# Minibinder variants against an HTH hxlR-type domain-containing protein

The target was an HTH hxlR-type domain-containing protein from Euryarchaeota.

Target sequence: MKSEKESKCNVDEYVEVFGSKWNLIIISHLWENTLRYTELQKRMNGINAKTITTHLRKLEEHAIIERKVYAEVPPRVEYSLTERGKALLPVLGAMSEWSKKNPLLKMTDSEANGKTEI

Starting binder sequence: DELTREIDELFNSPEFQGLLAEIRAVEAAPPEAGSPERRFRILLAALARMFLLFLDFLERWRRRNQ

The two are predicted to dock like this:
Amino acid sequence: MKSEKESKCNVDEYVEVFGSKWNLIIISHLWENTLRYTELQKRMNGINAKTITTHLRKLEEHAIIERKVYAEVPPRVEYSLTERGKALLPVLGAMSEWSKKNPLLKMTDSEANGKTEI
Amino acid sequence: DELTREIDELFNSPEFQGLLAEIRAVEAAPPEAGSPERRFRILLAALARMFLLFLDFLERWRRRNQ
């Protein structure tokens, strides 16, 4: 059963993407919005250009966002969520609801198996 | 921007950071330290929990700004 043409098909990619606050902030700002690079950067006050560019590139590589360049003077660059990016959150949300009702999975403490569930 | 600030606070919360620490511990462990299925379940559970927190935040944010 092959649904993807890209090389990676494991959870580690999503952990890398969603384990960064900058990726989450970018996704939230692009949630149903198309933003120009400068608009996104302004909304993400405190981020420098190198950091935002690094994270945008990573999200683009995972096909979570798409980047469009318009030939204007100066060139306009816009970002938006792809259909894949929009669909990912509801799927993980459903798994989160399941995990919430099964607290054993959110306890990843030592082998002593404490009851550090909160 | 206000959204950016509130997401930063969510990300730095003890619960969110604890889930990240679990993920990092699993990723740092040698592959032979546990079964691949157990590793996958731990990563999936932590990721799903993080997304529950994130989605709950986004829904509250939309209601507050509607």

All structures and binding changes were computed by modelling each variant's interface, not measured.

1. The first candidate carried D1→W. In the starting template, binder D1 lay against target R43 and made backbone hydrogen bonds to R43 and N45. With the replacement, the binder was predicted to grip the target more loosely than the template did. No reliable bound structure emerged; the bulky indole may have fitted poorly beside those backbone bonds.

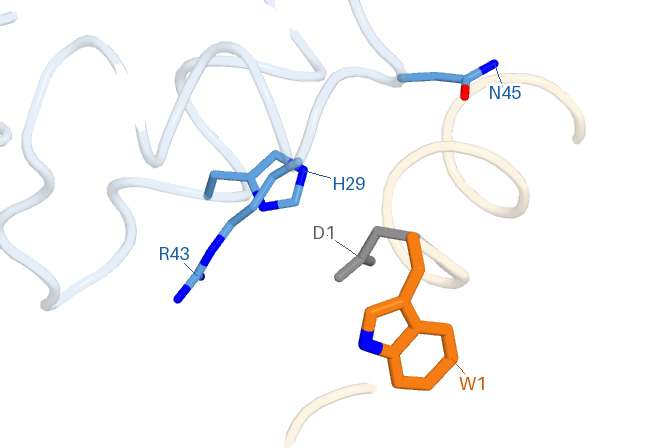
Binder D1→W near target H29, R43 and N45, with the old side chain gray, the new one orange and target residues blue. Here and below, any dashes link polar atoms that lie close in one sampled model; only those that persist from model to model count as bonds in the text.

2. This candidate combined T4→I and E27→R. Binder T4, in helix 1, touched target I25 and M44 and hydrogen-bonded to H29 and the R43 backbone; binder E27, in helix 2, grazed target V15. Predicted affinity fell. The binder could not be placed confidently. Isoleucine lacks threonine's hydroxyl, a plausible cost, although neither replacement was tested alone.

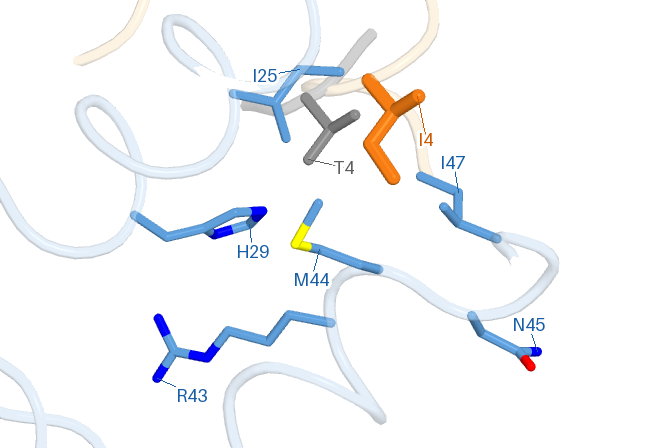
T4→I near target I25, H29, R43 and M44.

3. F11→Y added a hydroxyl to a helix 1 ring resting on target G19, S20, K21 and L24. The model expected binding to hold. Tyrosine gained a hydrogen bond to the target's G19 backbone but lost contact with L24, perhaps an even trade. The template kept F11.

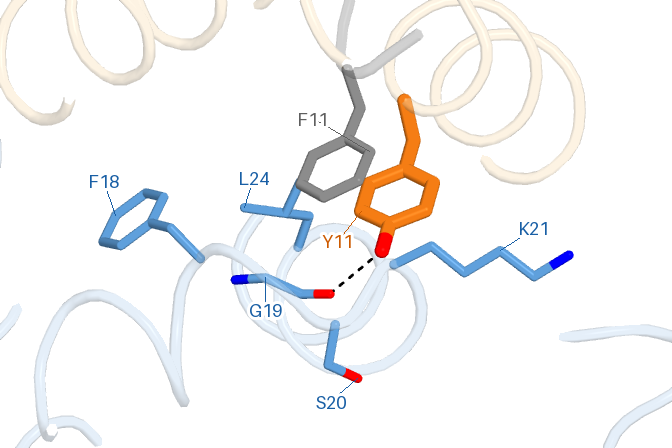
F11→Y near target G19, S20, K21 and L24.

4. T4→R replaced the threonine that hydrogen-bonded to target H29 and the R43 backbone. The modelled grip became far looser than the template's. The bound arrangement was uncertain, but a long, charged side chain probably could not reproduce threonine's close fit and hydrogen bonds.

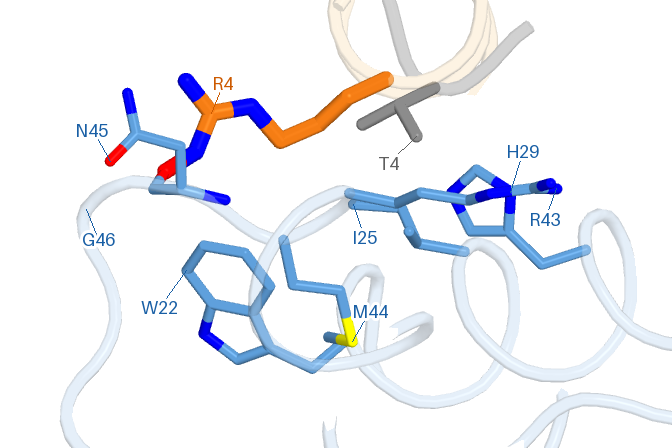
T4→R near target I25, H29, R43 and M44.

5. L52→E put an acid in helix 3, where leucine lay against target S96 and K100. Computed affinity rose, and this candidate became the template. Glutamate hydrogen-bonded to S96 and formed a salt bridge with K100, apparently suiting these polar neighbours better. Binder R41 and L44 also gained contacts with target L104 and W98, respectively.

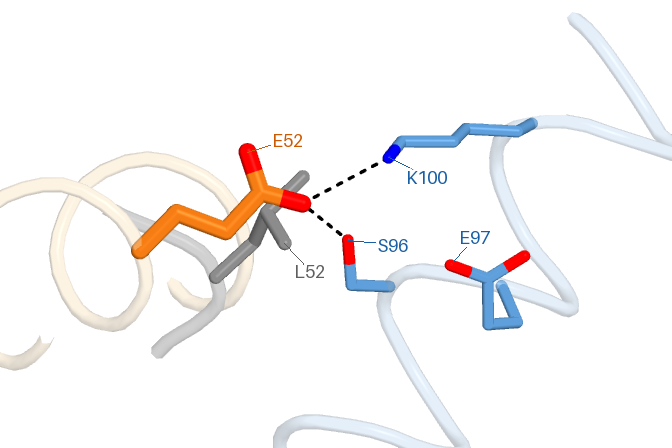
L52→E near target S96, E97 and K100.

6. F51→A removed a helix 3 ring that touched target F18, L88, L89 and L92. The model expected binding to rise sharply, and the replacement joined the template. Alanine still touched target F18 and L92. Binder F54 now reached target L89, while binder L44 lost target W98. The ring may have been too large to let the helix settle against this hydrophobic surface.

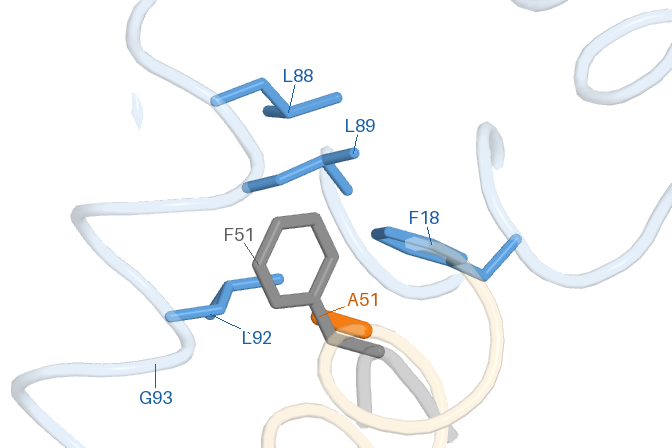
F51→A near target F18, L88, L89 and L92.

7. A51→G trimmed the alanine that met target F18 and L92. The binder was predicted to grip about as tightly as the template, which kept A51. Glycine only brushed those residues, suggesting that avoiding bulk mattered more here than the methyl group's contacts.

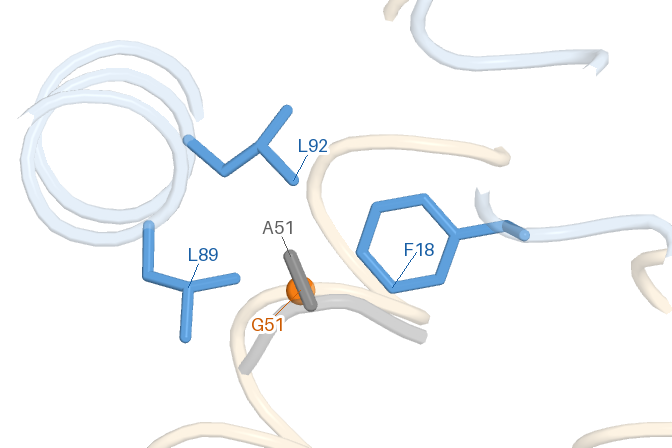
A51→G near target F18, L89 and L92.

8. This candidate paired T4→Y with R38→V. Binder T4 hydrogen-bonded to target H29 and R43, while binder R38, in helix 3, had no consistent partner. Predicted affinity fell. Tyrosine lay against target W22, I25 and I47 without those hydrogen bonds, binder D1 lost its hold on target R43, and valine grazed target L104. Disruption around the binder's N-terminus was a likely cause, though the replacements were not separated.

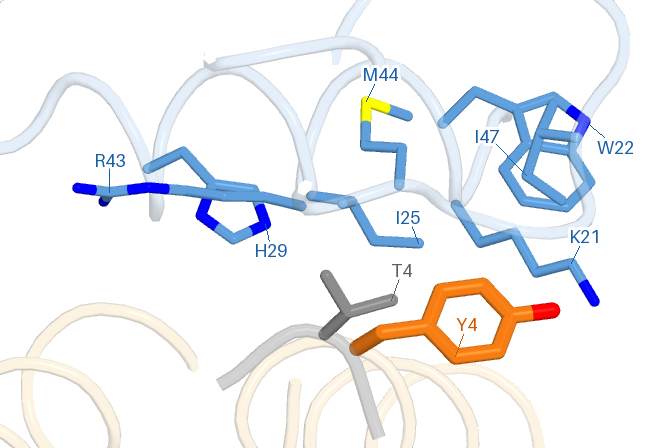
T4→Y near target W22, I25, H29, R43 and I47.

9. L55→A shortened a helix 3 side chain touching target W31 and L89. The model expected little change in binding, and the template stayed as it was. Alanine kept only the L89 contact, so reaching target W31 from this position seemed dispensable.

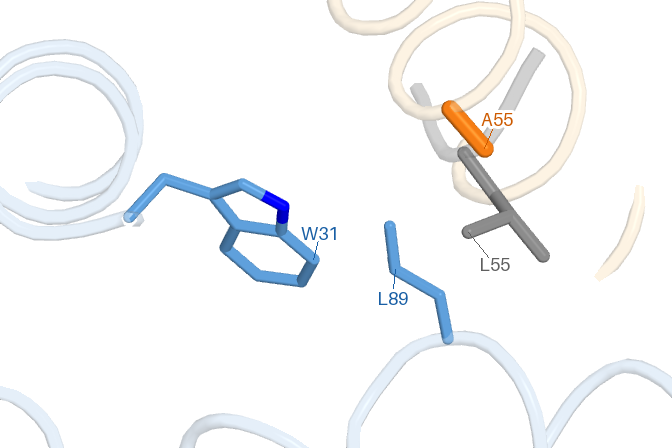
L55→A near target W31 and L89.

10. F40→W and L47→Y enlarged two helix 3 residues. Binder F40 had touched target V11, and binder L47 had touched target Y14, V15 and F18. The computed grip was looser than the template's. Tyrosine kept leucine's partners, but tryptophan only skimmed target M95, and binder I23 and L43 lost target V15 and V11, respectively. Extra bulk at either position may have pushed this patch apart.

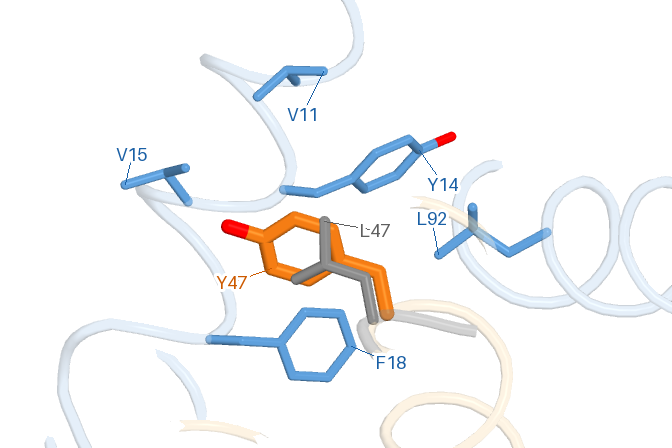
L47→Y near target V11, Y14, V15 and F18.

11. F54→A removed the helix 3 ring seated against target L24, I27, S28 and L89. Predicted affinity fell steeply. Alanine made no lasting contact, suggesting that the ring was a hydrophobic anchor spanning two stretches of the target. The same replacement thus had opposite effects at binder positions 51 and 54, about one helical turn apart.

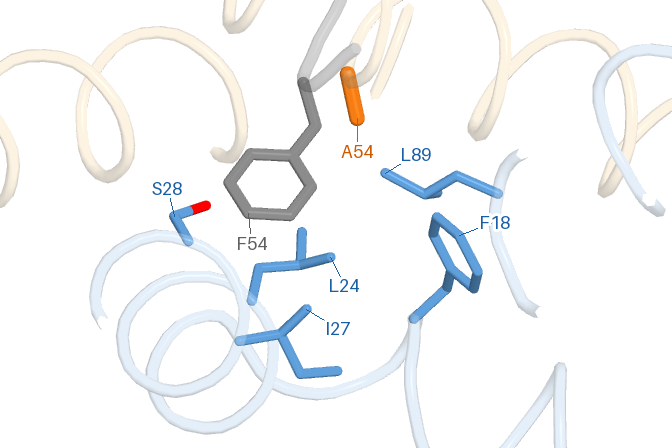
F54→A near target L24, I27, S28 and L89.

12. E27→L replaced the helix 2 glutamate that grazed target V15. The model expected binding to hold, and the template kept E27. Leucine made fuller contact with V15, but this extra hydrophobic packing apparently added little.

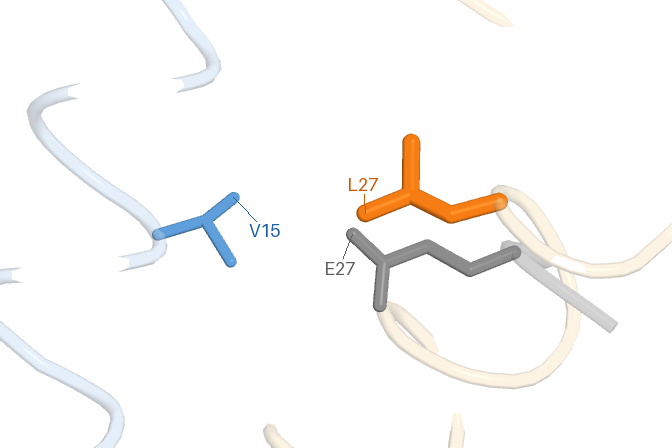
E27→L near target V15.

13. This candidate combined D1→S and L43→K. Binder D1 lay against target R43, backbone bonded to backbone, and binder L43, in helix 3, touched target V11. The binder was predicted to grip more tightly, and both replacements entered the template. Serine kept the R43 contacts and added hydrogen bonds to the target's R43 backbone and N45. Lysine still touched target V11 and formed a salt bridge with D12. Either set of polar contacts could have explained the gain.

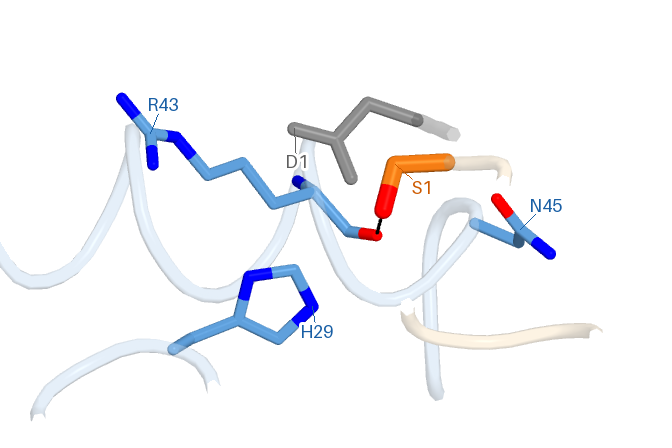
D1→S near target H29, R43 and N45.

14. R38→G was paired with L55→A. In this template, binder R38 formed a salt bridge with target E111, and binder L55 touched target L89. Computed affinity held steady, and neither replacement was kept. Glycine lost the bridge and brushed target L104, while alanine retained L89. New hydrogen bonds from binder R41 to target S99 may have compensated, or the bridge may have mattered little.

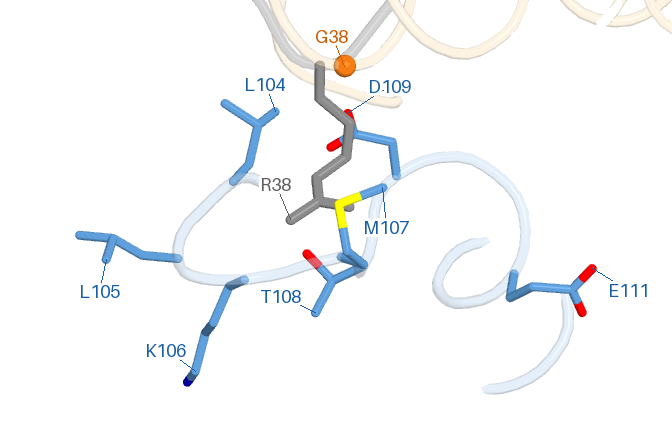
R38→G near target L104, M107 and E111.

15. E52→Y replaced a glutamate that, in this template, no longer had a consistent target partner. The model expected binding to stay level, and E52 remained. Tyrosine touched and hydrogen-bonded to target E97; the contacts did not explain why this brought no gain. Binder R49 also came near target K100, a possible offsetting repulsion.

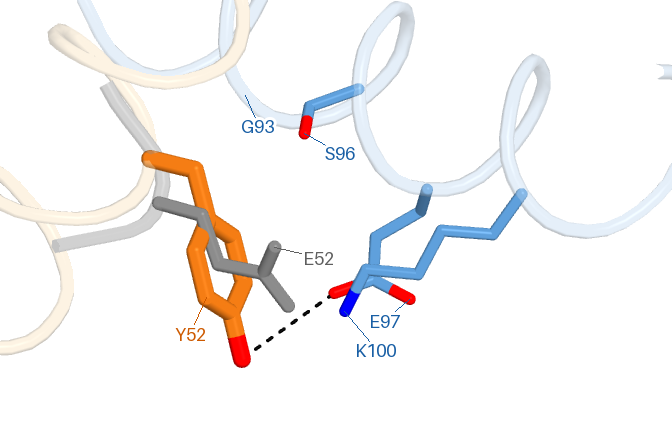
E52→Y near target S96, E97 and K100.

16. L55→I changed the branching of the side chain resting on target L89. The predicted grip was about as tight as before, so the template kept leucine. Isoleucine also touched L89, as alanine had, suggesting that this position tolerated different aliphatic shapes.

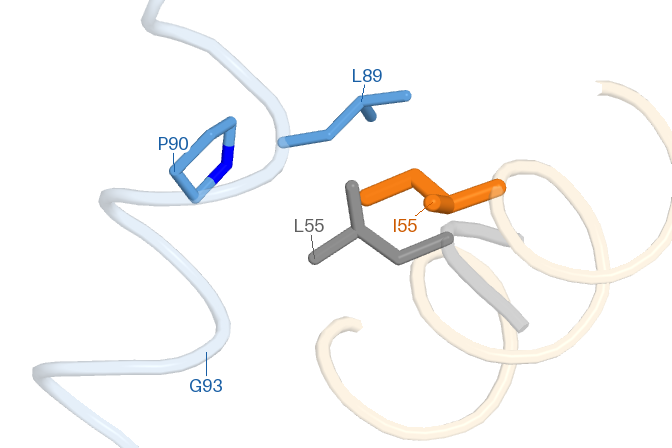
L55→I near target L89, P90 and G93.

17. E27→V removed a binder acid that now sat near the like-charged target D12. Modelled affinity held steady, and the template was unchanged. Valine found no regular partner, although binder R41 gained hydrogen bonds to target S99. As with leucine here, removing the charge seemed to matter little.

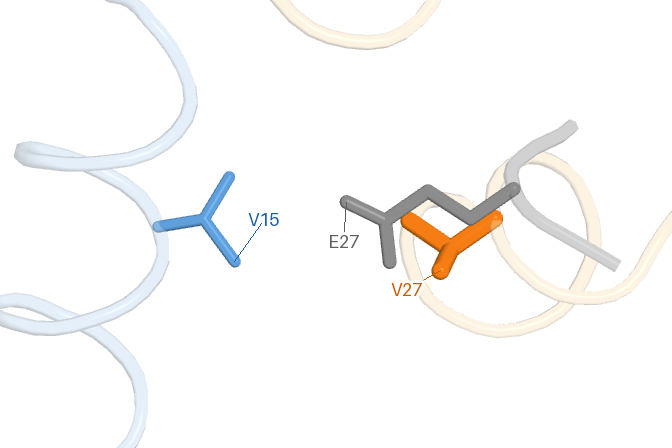
E27→V near target V15.

The best design overall was candidate 13, carrying D1→S, L43→K, F51→A and L52→E. It had a confidently modelled interface and was predicted to bind far better than the starting binder.

Final binder sequence: SELTREIDELFNSPEFQGLLAEIRAVEAAPPEAGSPERRFRIKLAALARMAELFLDFLERWRRRNQ

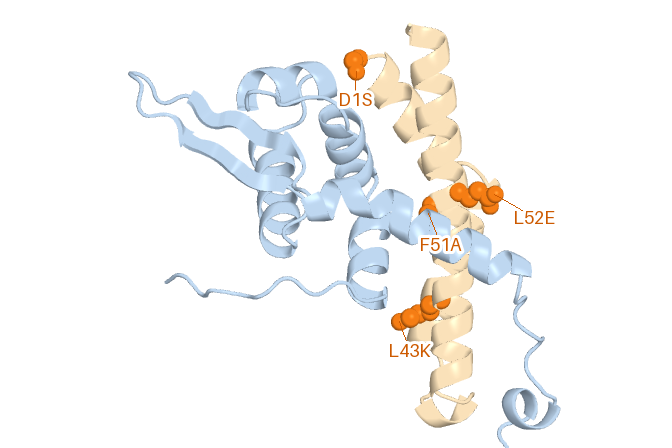
The whole final complex, with the target pale blue, the binder pale orange and side chains that differ from the start as orange spheres.

At the binder's N-terminus, the predictions favored small polar residues: serine at position 1 against target R43 and N45, and threonine at position 4 against target H29 and the R43 backbone. Further along helix 1, phenylalanine and tyrosine served about equally at position 11, beside target G19 to K21.

On helix 3, they favored a large hydrophobic ring at position 54, against target F18, L24, I27, S28 and L89, together with alanine or glycine at position 51. Binder F40 and L47 covered the target's V11 to F18 patch. Charges that complemented nearby target residues also fared well, with caveats: binder K43, facing target D12, was tested only alongside D1→S, and the bridge from binder E52 to target K100 did not persist. Binder positions 27 and 55 accepted different aliphatic side chains without predicted gain.

The predictions argued against tryptophan at binder position 1, giving up threonine at 4, phenylalanine at 51, enlarging 40 and 47 together, and removing the ring at 54.